Substitutions in a minibinder against ribosomal protein bS16

An arginine on a target helix stands out at this site, touched by both the first and second helices of the starting 64-residue minibinder. The target is small ribosomal subunit protein bS16 from Pseudomonadota. Every structure and every change in binding here is computed, not measured.

Target sequence: MVKIRLARGGAKKKPFYSIVATDSRRRRDSAYIERLGYFNPVTHGQEVRLIIEEARLAYWTSKGAQISDRVKQLVKEFKDPLIRERDIAVKSAKNL

Starting binder: MSIKEIIKILRIALLIIEYLMVKVNEEVSEDNEYREEAYDYLSEIYDILEDLLDLYVKIDEEMQ

A model of the two together, with the target as the first chain:
Amino acid sequence: MVKIRLARGGAKKKPFYSIVATDSRRRRDSAYIERLGYFNPVTHGQEVRLIIEEARLAYWTSKGAQISDRVKQLVKEFKDPLIRERDIAVKSAKNL
Amino acid sequence: MSIKEIIKILRIALLIIEYLMVKVNEEVSEDNEYREEAYDYLSEIYDILEDLLDLYVKIDEEMQ
């Protein structure tokens, strides 16, 4: 079964995630079938935070691929840049 | 606490881990010997939380 999820990648000096189609029976660190984009949670300045290849995502979902909940949320952020989910979550945590 | 509330908490937890990654990037100097290790630990926690979140989503779906 194919799963669409985040996989750690990029330079070792900072976090960087690929959005990948992978076999759900494999370990998270094994080879993926296809890279569908990337997510940089620590963007600075004009760095691009999120890229999603929407046509390739649609292809895999049409074949029955399961999308992780975090990737589903990122797809929403990609389509609507006004979404501020992390800022809301951090504000809520500071009230603890 | 319901399964749906646990899912909401795990979503928040993932975003908080991302924020901690941002704080390492902003507050820990680039030449600090522990900077990369901090990123590694945060990334491992993030990966585990993502897997756990997806498990609870499946549990919630089966309880429908």

That arginine, target Arg70, meets binder Glu18, Tyr46 and Glu50. Each variant is built on the reference, the best design so far, which is initially the starting binder.

If p.Asp40Ser + p.Asp47Met is applied, predicted binding stays about flat. Binder Met47 keeps the old contact with target Arg28 and adds Ala7 and Tyr17, while Ser40 gives up a salt bridge to target Arg8. Gain and loss may cancel, and the reference stands.

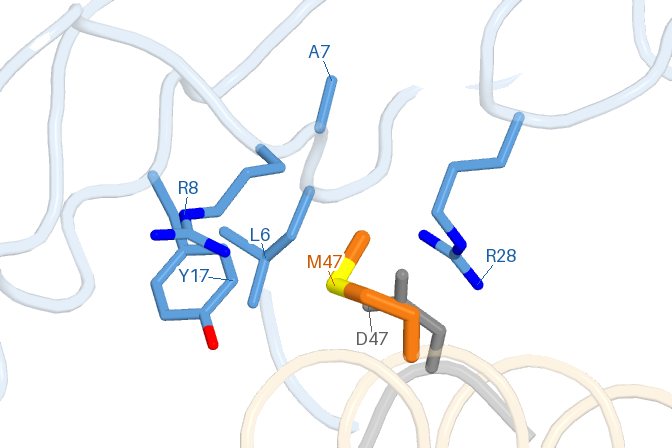
The p.Asp47Met site, with the old side chain gray, the new one orange, and target residues including Tyr17 and Arg28 blue. These views use one predicted model apiece and draw its polar contacts as dashes; the description keeps to bonds found in a majority of the models.

Carrying p.Leu15Phe + p.Glu18Phe + p.Asn25Gln + p.Glu50Asn, the binder is predicted to bind far more weakly than the reference. It cannot be placed reliably. One plausible cost is that phenylalanine cannot reproduce binder Glu18's salt bridges to target Arg70 and Arg86.

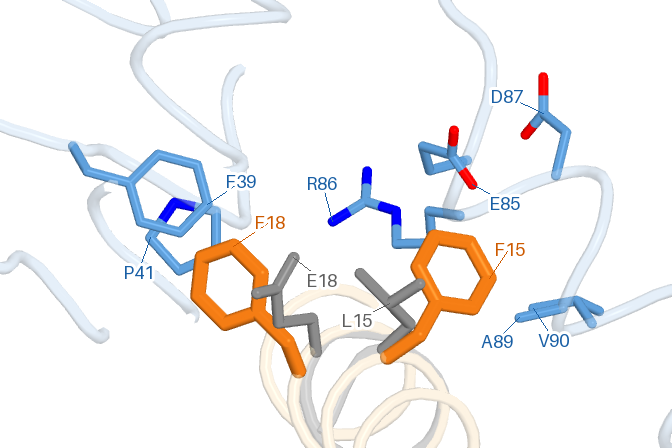
Substitutions p.Glu18Phe + p.Leu15Phe, overlaid on the reference pose near target Phe39, Pro41 and Arg86.

Versus the reference, the p.Ile12Val + p.Asp47Ser + p.Asp51Glu + p.Asp54Asn variant is modelled as much the weaker binder. Its position is uncertain, but neutralizing binder Asp47 and Asp54, which face target Arg28 and Lys3, may reduce attraction to this basic surface.

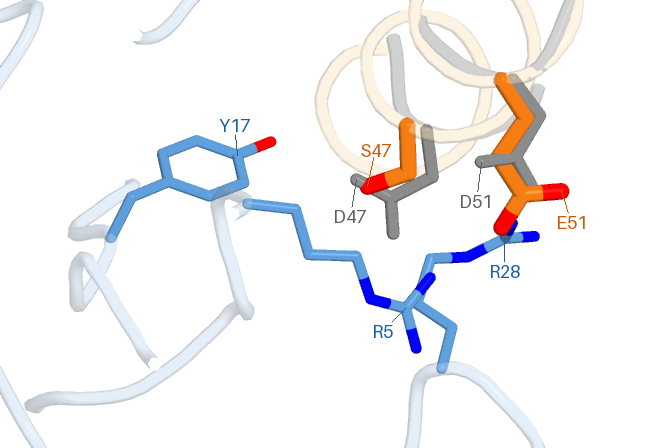
Substitutions p.Asp47Ser + p.Asp51Glu, overlaid on the reference pose near target Arg5, Tyr17 and Arg28.

If p.Asp47Met + p.Leu53Thr is applied, predicted binding goes up sharply, and this becomes the reference. Where binder Asp47 touched target Arg28, methionine lies against Arg8, Tyr17 and Arg28, plausibly because a flexible nonpolar chain suits an aromatic ring and arginine stems. Binder Thr53 keeps leucine's contact with target Asp69, offering it a more polar neighbor. Met47 brought no net gain alongside Ser40, so it cannot take sole credit.

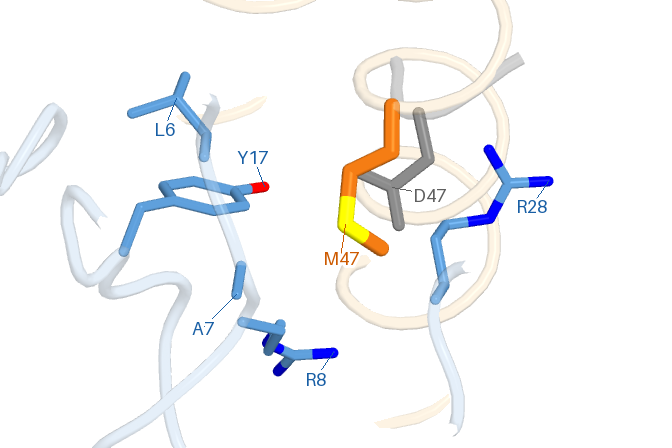
The p.Asp47Met site with target Arg8, Tyr17 and Arg28.

Carrying p.Glu18Trp + p.Glu36Lys + p.Ser43Asp, the binder is expected to be far weaker than the reference. No dependable complex emerges. Tryptophan lacks the charge that paired binder Glu18 with target Arg49, Arg70 and Arg86, and binder Lys36 might repel target Lys13.

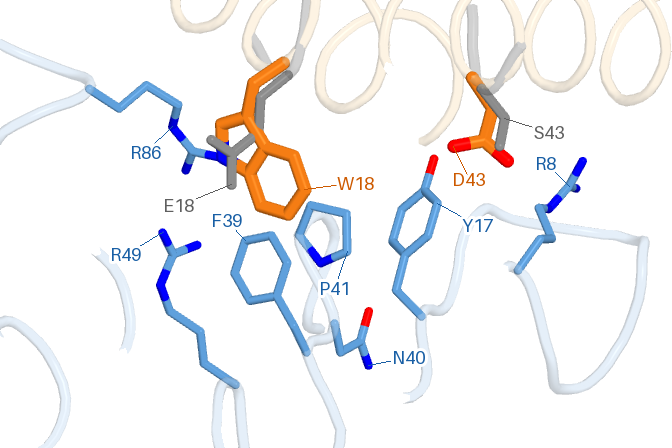
Substitutions p.Glu18Trp + p.Ser43Asp, overlaid on the reference pose near target Arg8, Phe39 and Arg49.

Versus the reference, the p.Glu36Gly + p.Met47Glu + p.Glu50His variant is predicted to be the weaker binder. Binder Gly36 only grazes target Lys13, and Glu47 lacks methionine's contact with target Arg28. Binder His50 still hydrogen-bonds to target Ser68 but no longer to the Leu6 backbone. Any of these losses could contribute.

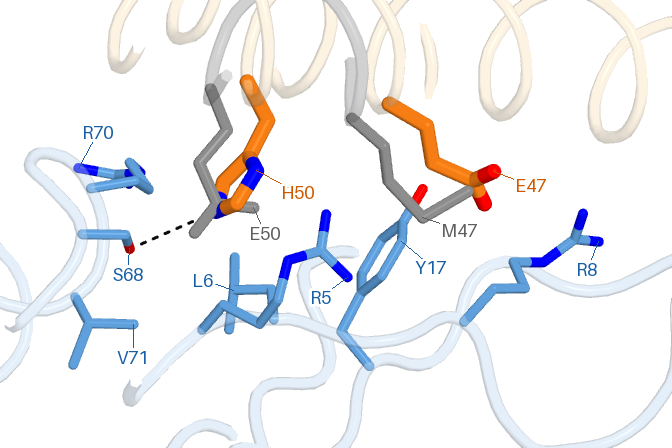
Substitutions p.Glu50His + p.Met47Glu with target Leu6, Tyr17 and Ser68.

If p.Leu15His + p.Glu18Asp + p.Ser43Met + p.Met47Phe is applied, predicted binding falls steeply. The new contacts are unresolved. Binder Asp18 may be too short for its arginine partners, and methionine cannot replace the hydroxyl of binder Ser43, a residue that hydrogen-bonded to target Tyr17.

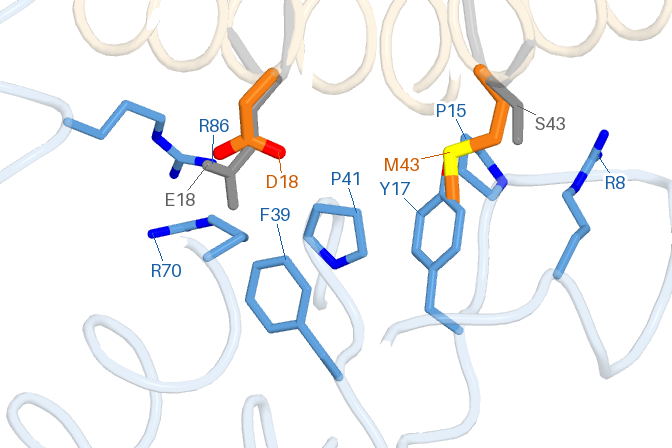
Substitutions p.Glu18Asp + p.Ser43Met, overlaid on the reference pose near target Tyr17, Phe39 and Arg70.

Carrying p.Asn25Ser + p.Tyr39Phe + p.Ser43Asp + p.Glu44Asp, the binder is predicted to be stronger, and it becomes the reference. Binder Asp43 and Asp44 both form new salt bridges with target Arg8, and Asp43 retains the hydrogen bond to target Tyr17. Binder Phe39 packs as tyrosine did, while Ser25 drops a hydrogen bond to target His44. The charge pairing is the likeliest explanation, though no substitution is isolated.

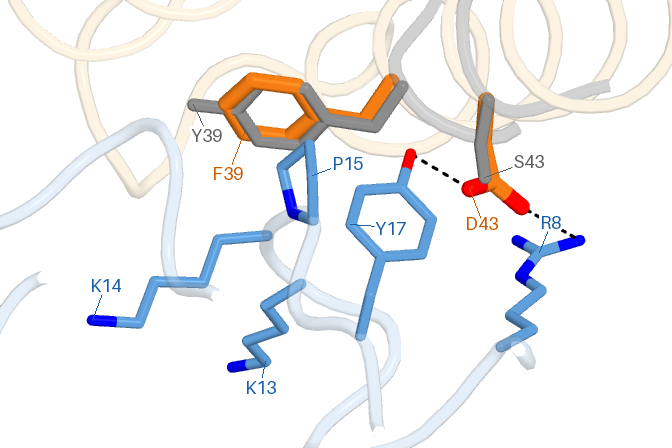
Substitutions p.Tyr39Phe + p.Ser43Asp with target Arg8, Lys14, Pro15 and Tyr17.

Versus the reference, the p.Leu15Phe + p.Ser25Val + p.Glu36Pro variant is computed to be far weaker. It finds no trustworthy placement. Proline may distort the binder's second helix, and phenylalanine may fit poorly where binder Leu15 met target Glu85, Arg86 and Ala89.

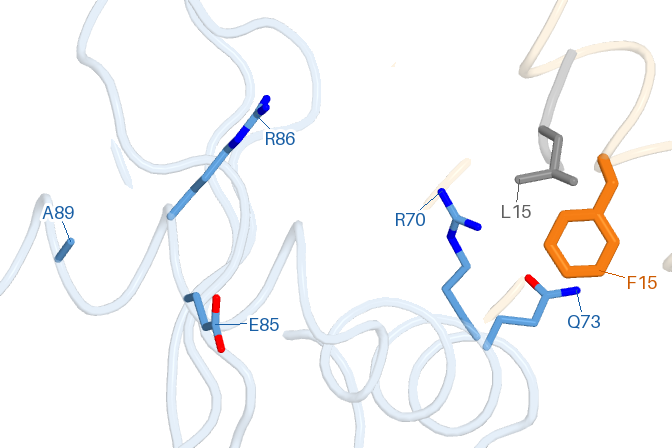
The p.Leu15Phe site with target Glu85, Arg86 and Ala89.

If p.Glu50Asp + p.Lys58Glu + p.Asp60Tyr is applied, predicted binding goes up, giving a new reference. Binder position 50 trades contacts with target Leu6, Arg28, Ser68 and Arg70 for a salt bridge to Arg5, which binder Asp51 now also engages. Replacing binder Lys58 removes a positive charge near target Lys3, perhaps easing repulsion. Neither Glu58 nor Tyr60 touches the target consistently.

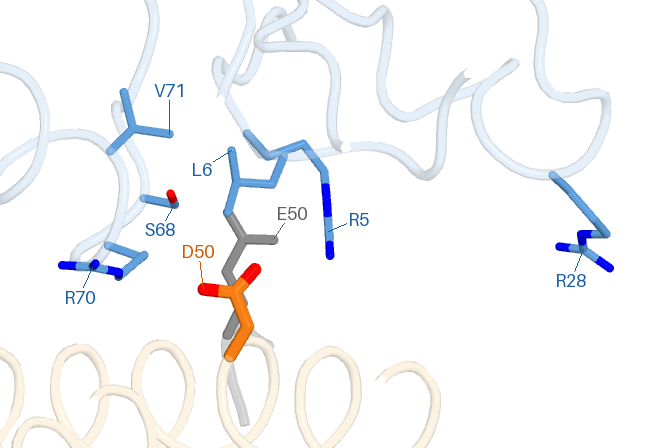
The p.Glu50Asp site with target Arg5, Arg28, Ser68 and Arg70.

Carrying p.Asp44Gln + p.Tyr46Ile + p.Met47Tyr + p.Asp54Asn, the binder is modelled as far weaker than the reference. The amides at binder positions 44 and 54 forfeit salt bridges to target Arg8 and Lys3, and Ile46 loses tyrosine's hydrogen bond to target Arg70. A new hydrogen bond from binder Tyr47 to the target Arg8 backbone apparently cannot compensate.

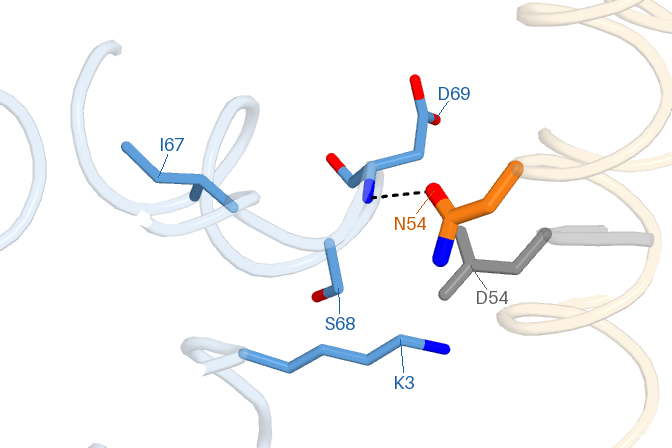
The p.Asp54Asn site with target Lys3, Ser68 and Asp69.

Versus the reference, the p.Arg11Asn + p.Glu18Gln variant is predicted to be much the weaker binder. Binder Asn11 hydrogen-bonds to target Asp69 and Gln73, and binder Gln18 to target Arg70, but the salt bridges to target Asp69, Arg49 and Arg70 are gone. Glutamine nearly matches glutamate in shape, which suggests that charge matters, although the two substitutions cannot be separated.

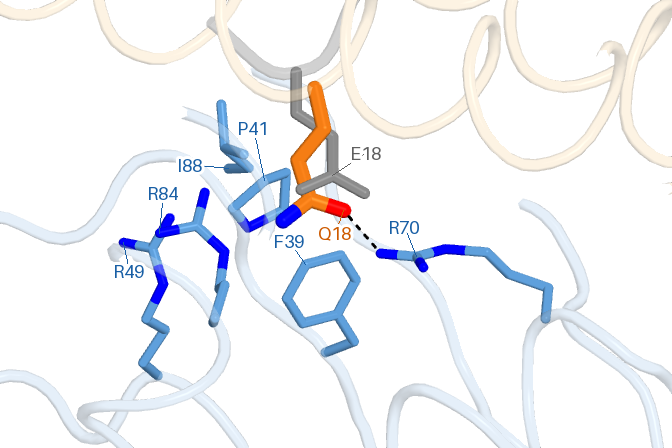
The p.Glu18Gln site with target Phe39, Arg49 and Arg70.

If p.Ile9Thr + p.Met21Arg + p.Asp40Ser + p.Asp50Glu is applied, expected binding drops greatly. The modelled complex is unreliable. Binder Met21 rested on target Pro15, Tyr17 and Pro41, a largely nonpolar patch that probably accommodates arginine poorly.

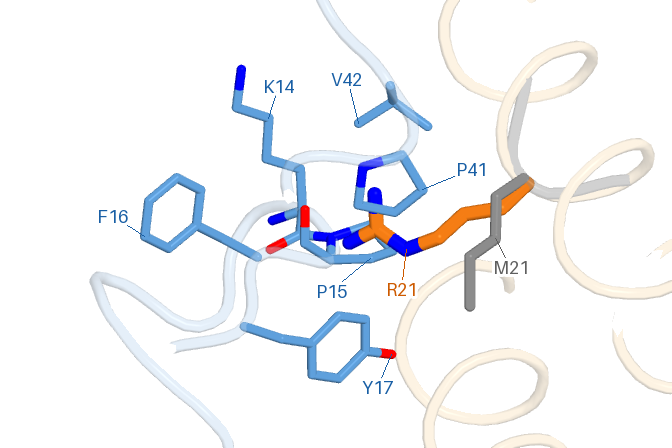
Substitution p.Met21Arg, overlaid on the reference pose near target Pro15, Tyr17 and Pro41.

Carrying p.Glu18Asp + p.Tyr19Phe + p.Asp44Asn + p.Asp50Asn, the binder is predicted to be far weaker than the reference. Binder Asp18 pairs with target Arg49 and Arg84 but leaves Arg70 and Phe39, and binder Phe19 loses contact with target Lys91. The asparagines surrender salt bridges to target Arg8 and Arg5, so reach and charge may both be involved.

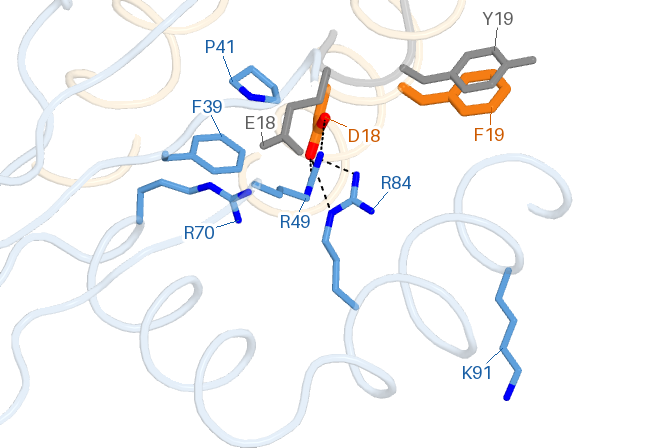
Substitutions p.Glu18Asp + p.Tyr19Phe with target Arg49, Arg70, Arg84 and Lys91.

Versus the reference, the p.Leu15Asp + p.Met21Trp variant is computed to bind far more weakly. Binder Asp15 forms salt bridges to target Arg70 and Lys91 where leucine made only glancing contact, and Trp21 adds target Val42 to methionine's partners, though binder Ser25 loses it. These contacts, mostly gains, do not explain the result.

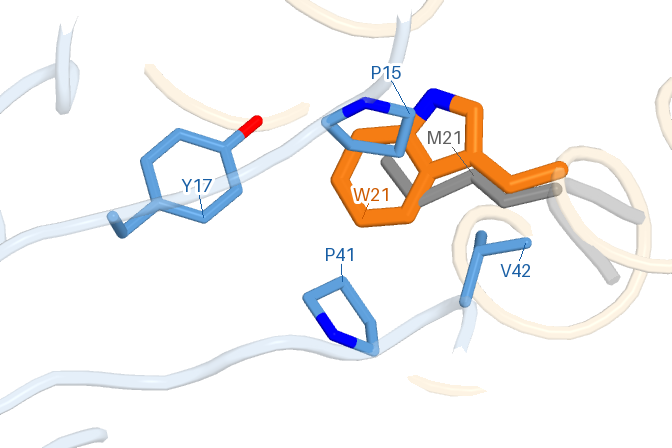
The p.Met21Trp site with target Pro15, Tyr17, Pro41 and Val42.

If p.Ile7Val + p.Asp43Ser + p.Asp50Ser + p.Thr53Ser is applied, predicted binding goes down. The serines at binder positions 43 and 50 lose salt bridges to target Arg8 and Arg5, and binder Asp51 also releases Arg5. Binder Asp40 picks up target Arg8, possibly softening the loss.

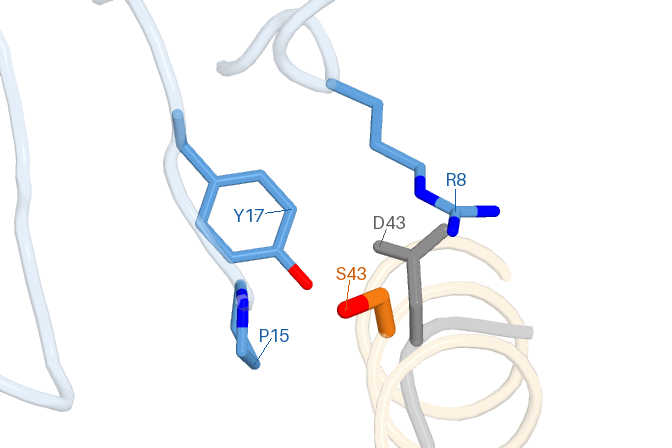
The p.Asp43Ser site with target Arg8, Pro15 and Tyr17.

Carrying p.Arg11Gln + p.Leu15Arg + p.Ile16Thr + p.Asp43Trp, the binder is expected to be far weaker than the reference. Where it sits is unclear. It lacks the charges that linked binder Arg11 to target Asp69 and binder Asp43 to target Arg8, and tryptophan may also crowd the interface.

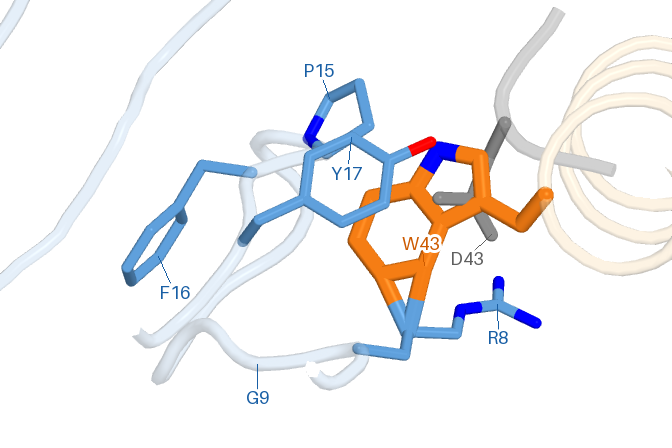
Substitution p.Asp43Trp, overlaid on the reference pose near target Arg8, Pro15 and Tyr17.

Versus the reference, the p.Ile16Val + p.Glu18Asp + p.Tyr19Arg + p.Asp50Asn variant is predicted to be much weaker. Binder Asp18 holds target Arg49 but again misses Arg70 and Phe39, consistent with too short a side chain. Binder Arg19 lacks tyrosine's packing against target Lys91, and binder positions 50 and 51 no longer pair with target Arg5.

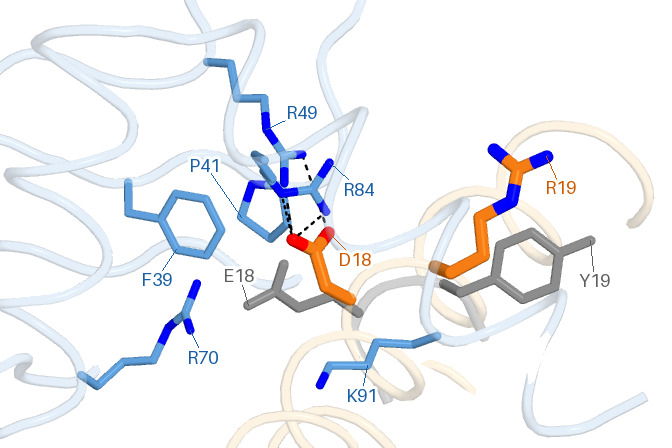
Substitutions p.Glu18Asp + p.Tyr19Arg with target Phe39, Arg49, Arg70 and Lys91.

The best design overall carries p.Asn25Ser + p.Tyr39Phe + p.Ser43Asp + p.Glu44Asp + p.Asp47Met + p.Glu50Asp + p.Leu53Thr + p.Lys58Glu + p.Asp60Tyr. It is predicted to bind far better than the start, with a confidently modelled interface.

Final binder: MSIKEIIKILRIALLIIEYLMVKVSEEVSEDNEYREEAFDYLDDIYMILDDLTDLYVEIYEEMQ

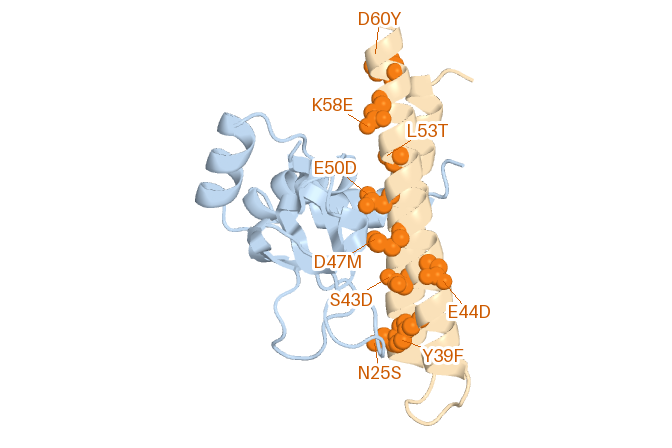
The final complex, with the target pale blue, the binder pale orange, and side chains that differ from the start as orange spheres.

The predictions favor an acidic second helix facing the target's basic strands: binder Asp43 and Asp44 at target Arg8, binder Asp50 and Asp51 at target Arg5, and binder Asp54 at target Lys3. On the binder's first helix, they favor Arg11 opposite target Asp69, and Glu18, long enough to span target Arg49 and Arg70. For packing, they favor flexible methionines at binder positions 21 and 47 around target Tyr17, an aromatic ring at 39 against target Lys14 and Pro15, and a tyrosine at 46 that hydrogen-bonds to target Arg70.

The predictions disfavor neutralizing those paired charges, shortening Glu18, or placing arginine or tryptophan at binder position 21. Every variant replacing binder Leu15 also fares far worse, despite that residue's slight contact in the final design. Because the substitutions always come in groups, each preference for a single position remains an inference.